A leucine on the outside of a helix, with a lysine and a loop glutamate nearby, marks the site considered here on the extradiol ring-cleavage dioxygenase LigAB LigA subunit domain-containing protein from Alteromonadales. The binder is a 122-residue nanobody, numbered sequentially rather than by an antibody scheme. All structures, and all verdicts on whether binding rises, falls or holds, are computed rather than measured.

Target sequence: MQKWEDMTLPKKLDENPQYVEALRSFLKAERKKMGGTKAMYLALYGVEPEEKEEKRLINLLNRGALSGEFIGLCIDKLGLANRTLGEAFNIHQS

Starting nanobody, the initial running best: EVQLVESGGGLVQPGGSLRLSCAASGFISSIRAMGWFRQAPGQEREFVALIFSRRGSTDYEDSAKGRFTISRDNAKNTVYLQMNSLKPEDTGVYFCAAMADNSRLGRIVDYWGQGTQVTVSS

Predicted structure:
Amino acid sequence: MQKWEDMTLPKKLDENPQYVEALRSFLKAERKKMGGTKAMYLALYGVEPEEKEEKRLINLLNRGALSGEFIGLCIDKLGLANRTLGEAFNIHQS
Amino acid sequence: EVQLVESGGGLVQPGGSLRLSCAASGFISSIRAMGWFRQAPGQEREFVALIFSRRGSTDYEDSAKGRFTISRDNAKNTVYLQMNSLKPEDTGVYFCAAMADNSRLGRIVDYWGQGTQVTVSS
């Protein structure tokens, strides 16, 4: 029998929806500054979106999975490299 | 490699109109969207309007809807912003902006014009 505190990882992790929701808000604020979803799509993918593609990006930001690959693309293409992770996740050290 | 030259700014009374122009030159085949941002003193540049090259789609910031119209003349490589029902809150420097394909600059707007002053005051 393994000891929980010394010998094993936790069997269950708590869900923390606040982190992804903060990231959505951060990216939506950046979308607004740049001129909306079509401008964001053009910056990310290099082409003007069709209506269905625009809608898919909207849905991704509202409720989709924000993968590390997508976050990296946003940082690279939207000029966010000098923004901090704390700012993006609304985490402030005191 | 792309140059943007604005014109048409000036002083106008509230309720008045102005038409801004932005002529693009250089490697214009790379341009995917053109439009306008504005900057009031001490503020960040704010989005105003965009027109997309391929389909002519347009986007406006909320306060501009119904008052401003963005359009283009492809023969002249020129984008216009017709500004009607102007308010003191519209005062600022208006910058032409261009978004190009294949940018590696890490930002959304690849080219900026020099800016043209719009002042709405009685």

The first variant substitutes F to I at position 52 in CDR2, where the ring lies against target K38, A39, L42 and E48. The modelled interaction gets weaker. No reliable pose emerges, but a smaller, branched side chain probably cannot cover the same surface.

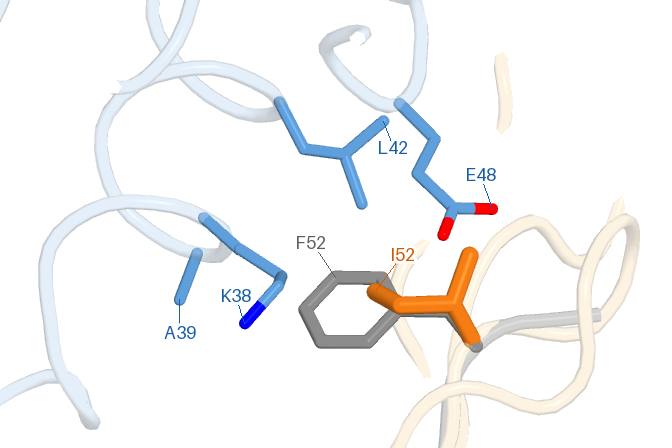
F to I at position 52 is overlaid on the earlier pose, with the old side chain gray, the new one orange and target K38, A39, L42 and E48 blue. Only one of the repeated predictions is pictured each time, with dashes for its possible hydrogen bonds; some don't hold up in repeat predictions, and the text doesn't count them.

R to N at position 55 replaces a CDR2 arginine that forms salt bridges with target E48 and E50 and hydrogen-bonds to the P49 backbone. Predicted binding is about the same. Asparagine makes no lasting contact, binder F52 leaves target L42, and binder S57 loses its bond to E48. The salt bridges may gain little over contact with water.

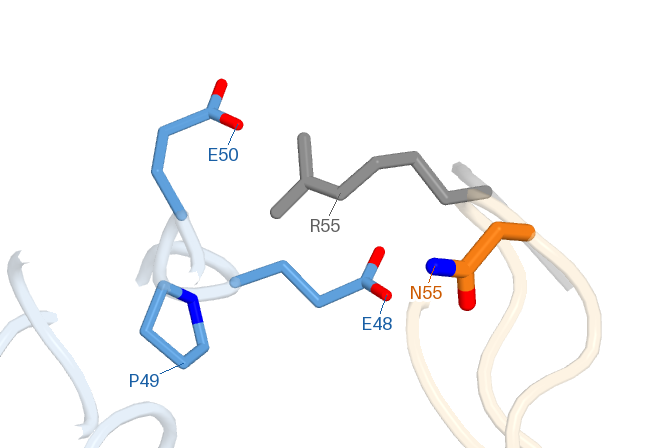
R to N at position 55 is shown with target E48, P49 and E50.

In CDR3, R to S at position 107 alters a residue that grazes target K77 and G79. The calculation is essentially indifferent. Serine has no steady partner, suggesting that this side chain contributes little here.

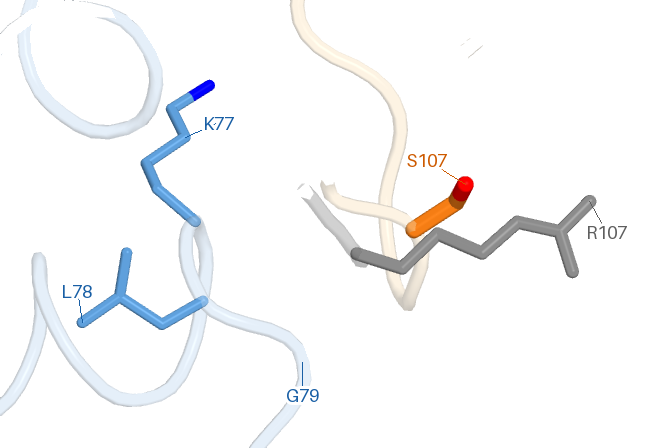
R to S at position 107 is shown with target K77, L78 and G79.

The next variant combines S to H at position 57, R to E at position 104 and G to S at position 106. The original serine contacts target K38 and hydrogen-bonds to E48, the arginine sits near the like charge of K77, and the glycine skims D76 and G79. The combination is disfavored by the calculation. Its pose is uncertain, and any relief of charge repulsion appears insufficient.

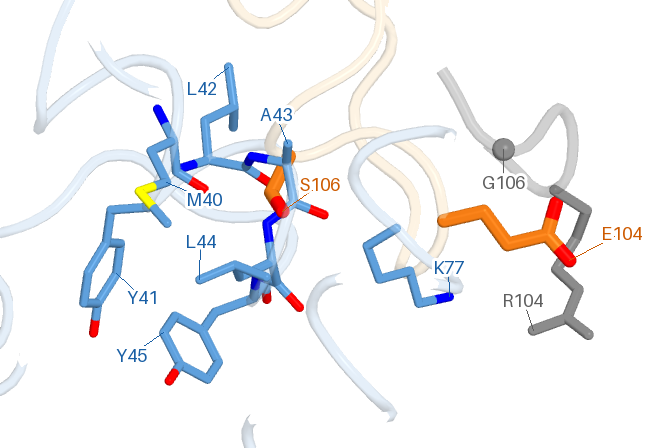
R to E at position 104 and G to S at position 106 are overlaid on the earlier pose, with target M40 through Y45 and K77.

The same residues, facing target K38, E48 and the K77 region, are then changed S to Y at position 57, R to Q at position 104 and G to M at position 106. Modelled binding weakens. Added bulk at 57 or 106 could be responsible, though there is no dependable structure to show it.

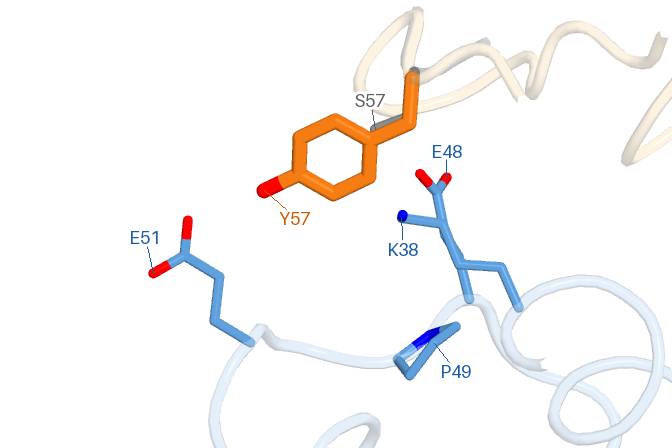
S to Y at position 57 is shown with target K38, E48, P49 and E51.

S to Y at position 57 recurs with T to D at position 58 and I to Y at position 108. The serine meets target K38 and E48, the threonine brushes K38, and the CDR3 isoleucine rests on M34 and L78. The calculation disfavors this set and cannot place it confidently. Either tyrosine might crowd the interface.

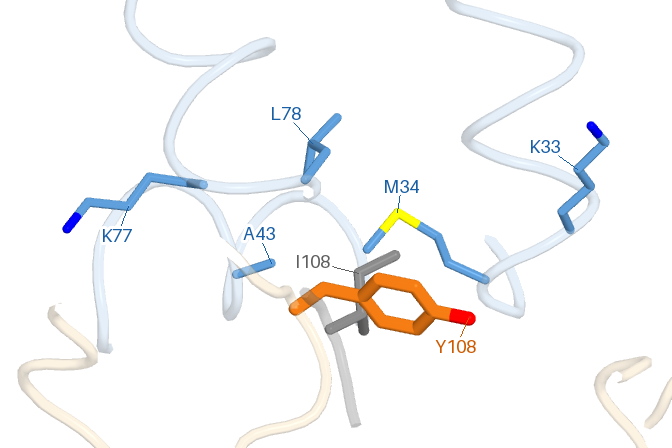
I to Y at position 108 is shown with target K33, M34, A43, K77 and L78.

Another variant carries R to F at position 32, T to Q at position 58 and R to Q at position 107. Binder R32, in CDR1, leans on target L42, while the others lightly touch K38 and the K77 region, respectively. The predicted interaction is weaker. With no trustworthy pose, the contacts do not identify a cause.

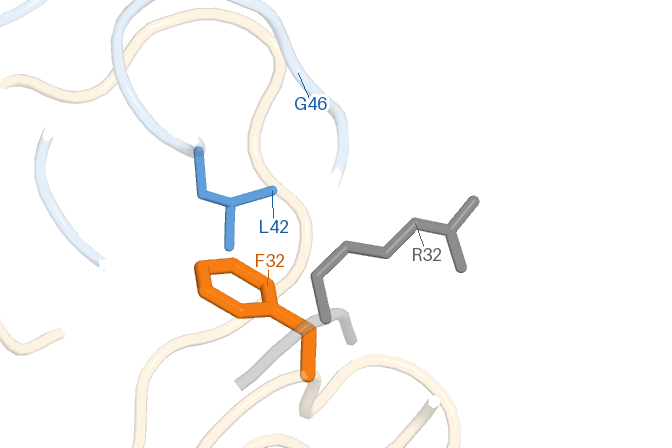
R to F at position 32 is shown with target L42 and G46.

S to T at position 57 adds only a methyl group beside target K38 and E48. The modelled interaction gets weaker, and the pose becomes uncertain. Since the hydroxyl is retained, branching close to the backbone is the likely difficulty.

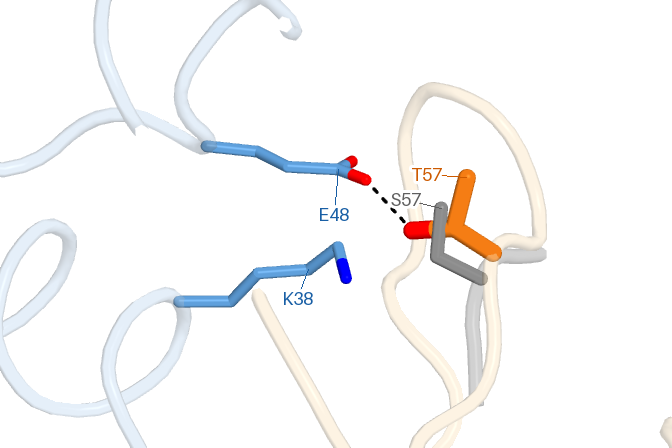
S to T at position 57 is shown with target K38 and E48.

R to K at position 54, S to M at position 57 and M to W at position 99 come together. The arginine grazes target E48, the serine bonds to it, and the CDR3 methionine covers A39 and L42. This variant is disfavored by the calculation. No clear pose results, perhaps because positions 57 or 99 lack room.

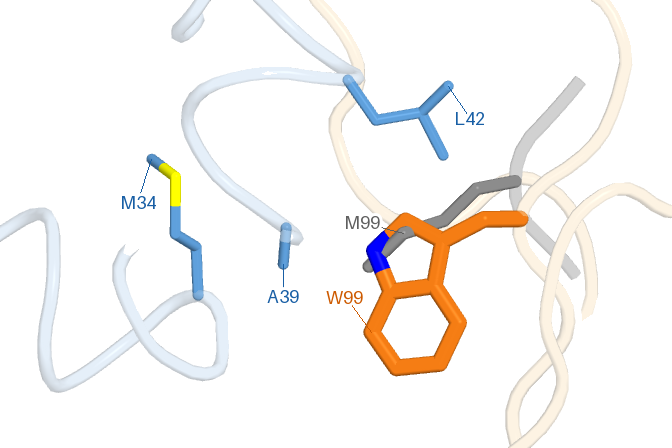
M to W at position 99 is shown with target M34, A39 and L42.

F to R at position 52 and G to Y at position 106 replace the ring over target A39 and L42 and the glycine near D76 and G79. Predicted binding falls. The geometry is unresolved, although a charge would plausibly suit that nonpolar patch poorly. The starting design remains the running best.

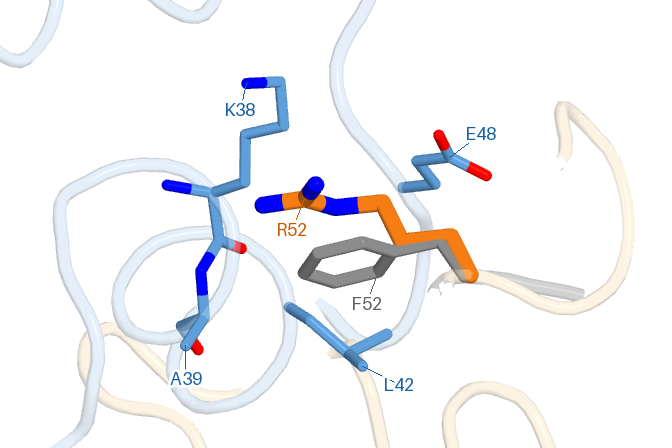
F to R at position 52 is overlaid on the earlier pose, with target K38, A39, L42 and E48.

I to G at position 108 removes the side chain lying on target M34 and L78. The modelled interaction gets much stronger, and this becomes the running best. Glycine forms a backbone-to-backbone hydrogen bond with target K77, and binder M99 reaches target A43, while binder S57 stops pressing on K38. Glycine may let CDR3, in this sequence context, settle its backbone against the target.

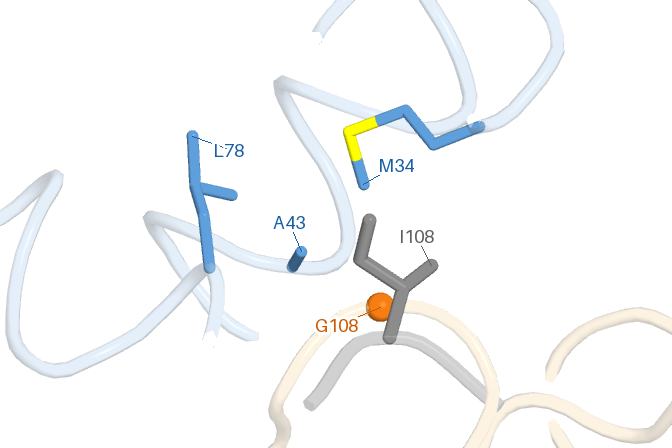
I to G at position 108 is shown with target M34, A43 and L78.

On that background come L to I at position 50, at the edge of target M34 and A39, and D to L at position 101, just within reach of target G46. The calculation disfavors the pair. Isoleucine skims target G35 and A39 and leucine skims G46, marginal contacts that do not explain the loss.

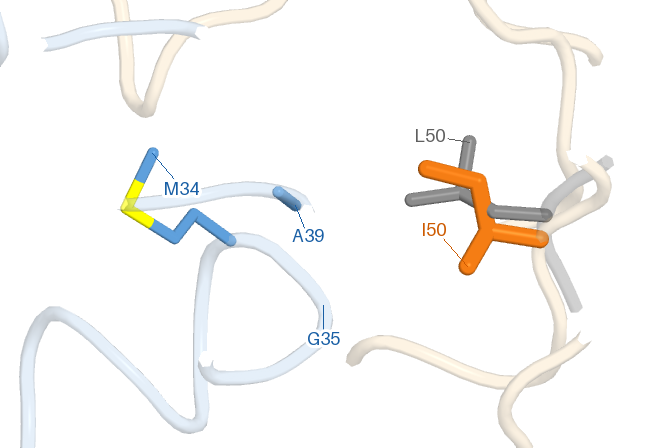
L to I at position 50 is shown with target M34, G35 and A39.

A to V at position 33, F to L at position 52 and R to Q at position 107 follow. The alanine brushes target L42, the phenylalanine spans the patch around it, and the arginine now shares a backbone hydrogen bond with target K77. Modelled binding is far weaker, with no reliable pose. Loss of the ring would fit the earlier results at 52, but is not isolated here.

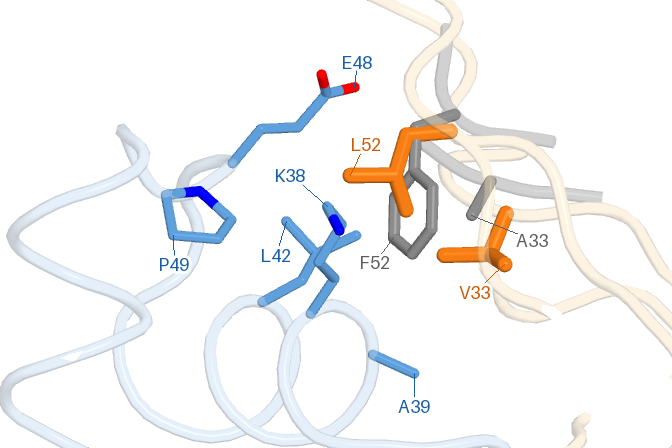
F to L at position 52 and A to V at position 33 are shown with target K38, A39, L42, E48 and P49.

F to Y at position 52 adds a hydroxyl to that ring, and S to T at position 57 alters the serine bonded to target E48. Together they weaken the modelled interaction. Tyrosine bonds to the backbone of target A39 and keeps K38 and E48 but loses L42, while threonine scarcely reaches K38 and E48. Threonine was already disfavored alone, so tyrosine's own effect is unclear.

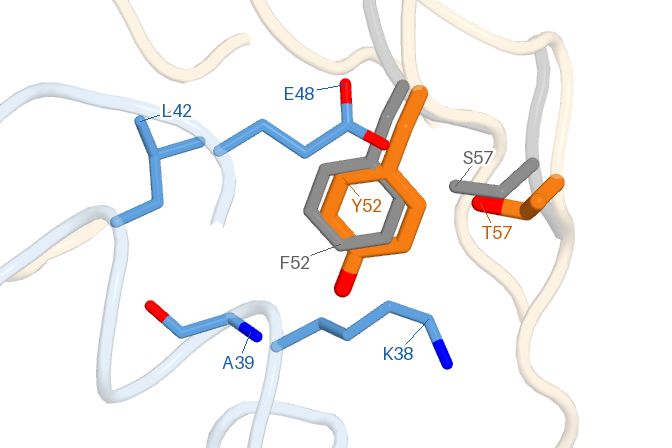
F to Y at position 52 and S to T at position 57 are shown with target K38, A39, L42 and E48.

R to S at position 55 removes the salt bridges to target E48 and E50, while D to P at position 101 changes the residue bordering G46. The pair is favored by the calculation and joins the running best. Binder S55 hydrogen-bonds to target E48 through backbone and side chain, and binder S57 redirects its bond from E48 to K38. Proline sits against target L42 and G46 and may stiffen CDR3. Either substitution could supply the gain.

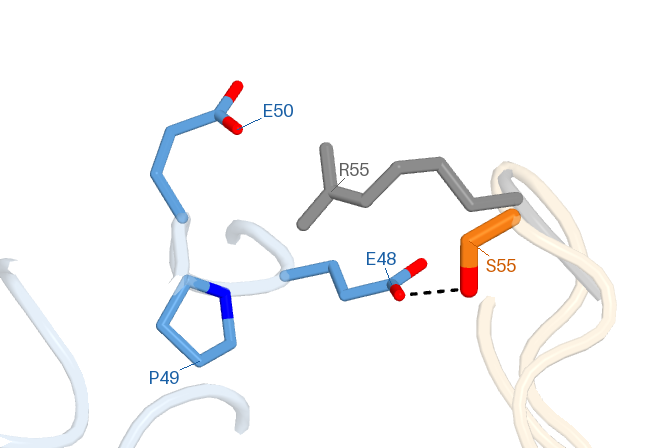
R to S at position 55 is shown with target E48, P49 and E50.

The next variant makes R to K at position 54, G to I at position 108 and D to F at position 110. The arginine grazes target E48, the glycine bonds to the K77 backbone, and the aspartate has no steady partner. The modelled interaction gets far stronger, and all three are carried forward. Binder K54 lies against target E48, and its backbone and that of S53 both bond to it. The restored isoleucine now meets target L42 and G46, phenylalanine covers M34, and binder G106 and R107 engage K77, although binder M99 loses A43. CDR3 seems to have rearranged, which could explain why isoleucine is now accommodated.

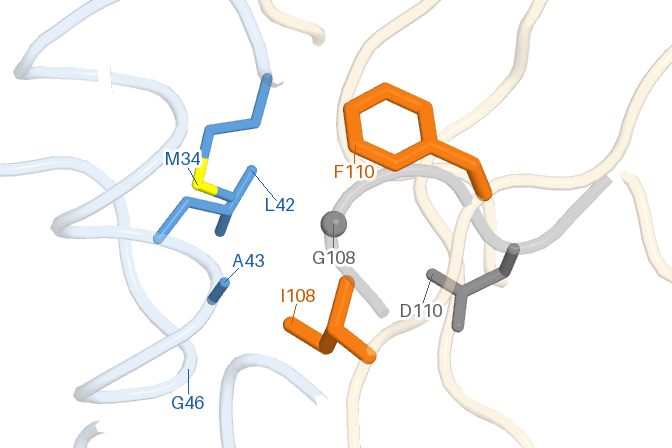
G to I at position 108 and D to F at position 110 are shown with the old binder overlaid on the new pose, beside target M34, L42, A43 and G46.

S to N at position 55 and M to Y at position 99 alter the serine holding target E48 and the methionine over A39 and L42. Predicted binding drops sharply. Tyrosine keeps those contacts and bonds to the A39 backbone, but asparagine hardly reaches E48. Binder S53 and S57 lose their hydrogen bonds, binder F37 leaves target M34, and binder D59 approaches the like charge of target E54. Binder R107 does gain target G79, and the spread of changes suggests a shifted interface.

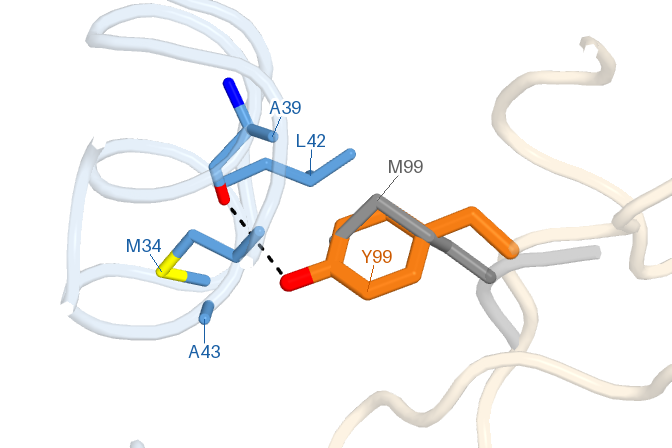
M to Y at position 99 is shown with target M34, A39, L42 and A43.

S to A at position 57 deletes the hydroxyl bonded to target K38. The modelled interaction is about unchanged, so serine stays. Alanine rests against K38, suggesting that small size matters more here than the hydrogen bond.

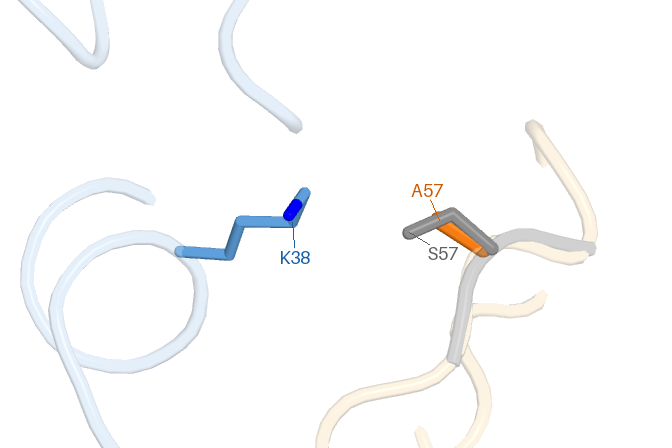
S to A at position 57 is shown with target K38.

The best design overall, strongly favored by the calculation over the start, differs from it by K54, S55, P101 and F110: EVQLVESGGGLVQPGGSLRLSCAASGFISSIRAMGWFRQAPGQEREFVALIFSKSGSTDYEDSAKGRFTISRDNAKNTVYLQMNSLKPEDTGVYFCAAMAPNSRLGRIVFYWGQGTQVTVSS

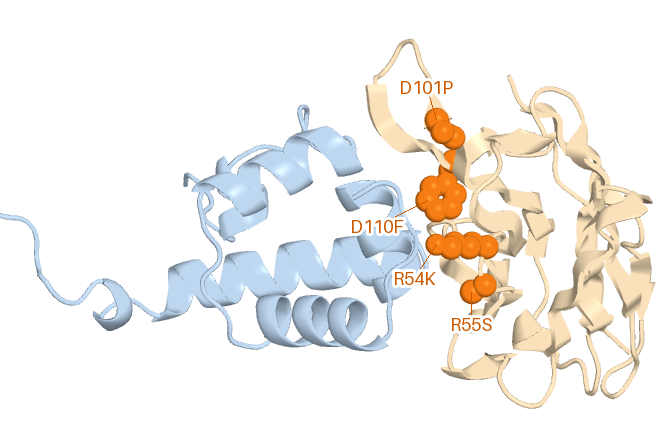
The whole final complex shows the target in pale blue, the binder in pale orange and the side chains that differ from the start as orange spheres.

The predictions favor a binder that covers target L42 and its neighbors with an aromatic ring at 52 and nonpolar side chains at 99, 101 and 108, flanked by binder R32. Isoleucine at 108 is favored only in the later context, where binder F110 and framework F37 cover target M34. Around this core, they favor backbone hydrogen bonds from positions 53 to 55 to target E48, with serine at 55, and contact from positions 106 and 107 to target K77. Binder D59 and E44 pair with target K38 and K33, though neither is varied. The predictions argue against losing the ring at 52 or placing anything larger than serine at 57 and, less certainly because other substitutions accompany them, against large aromatics at 99.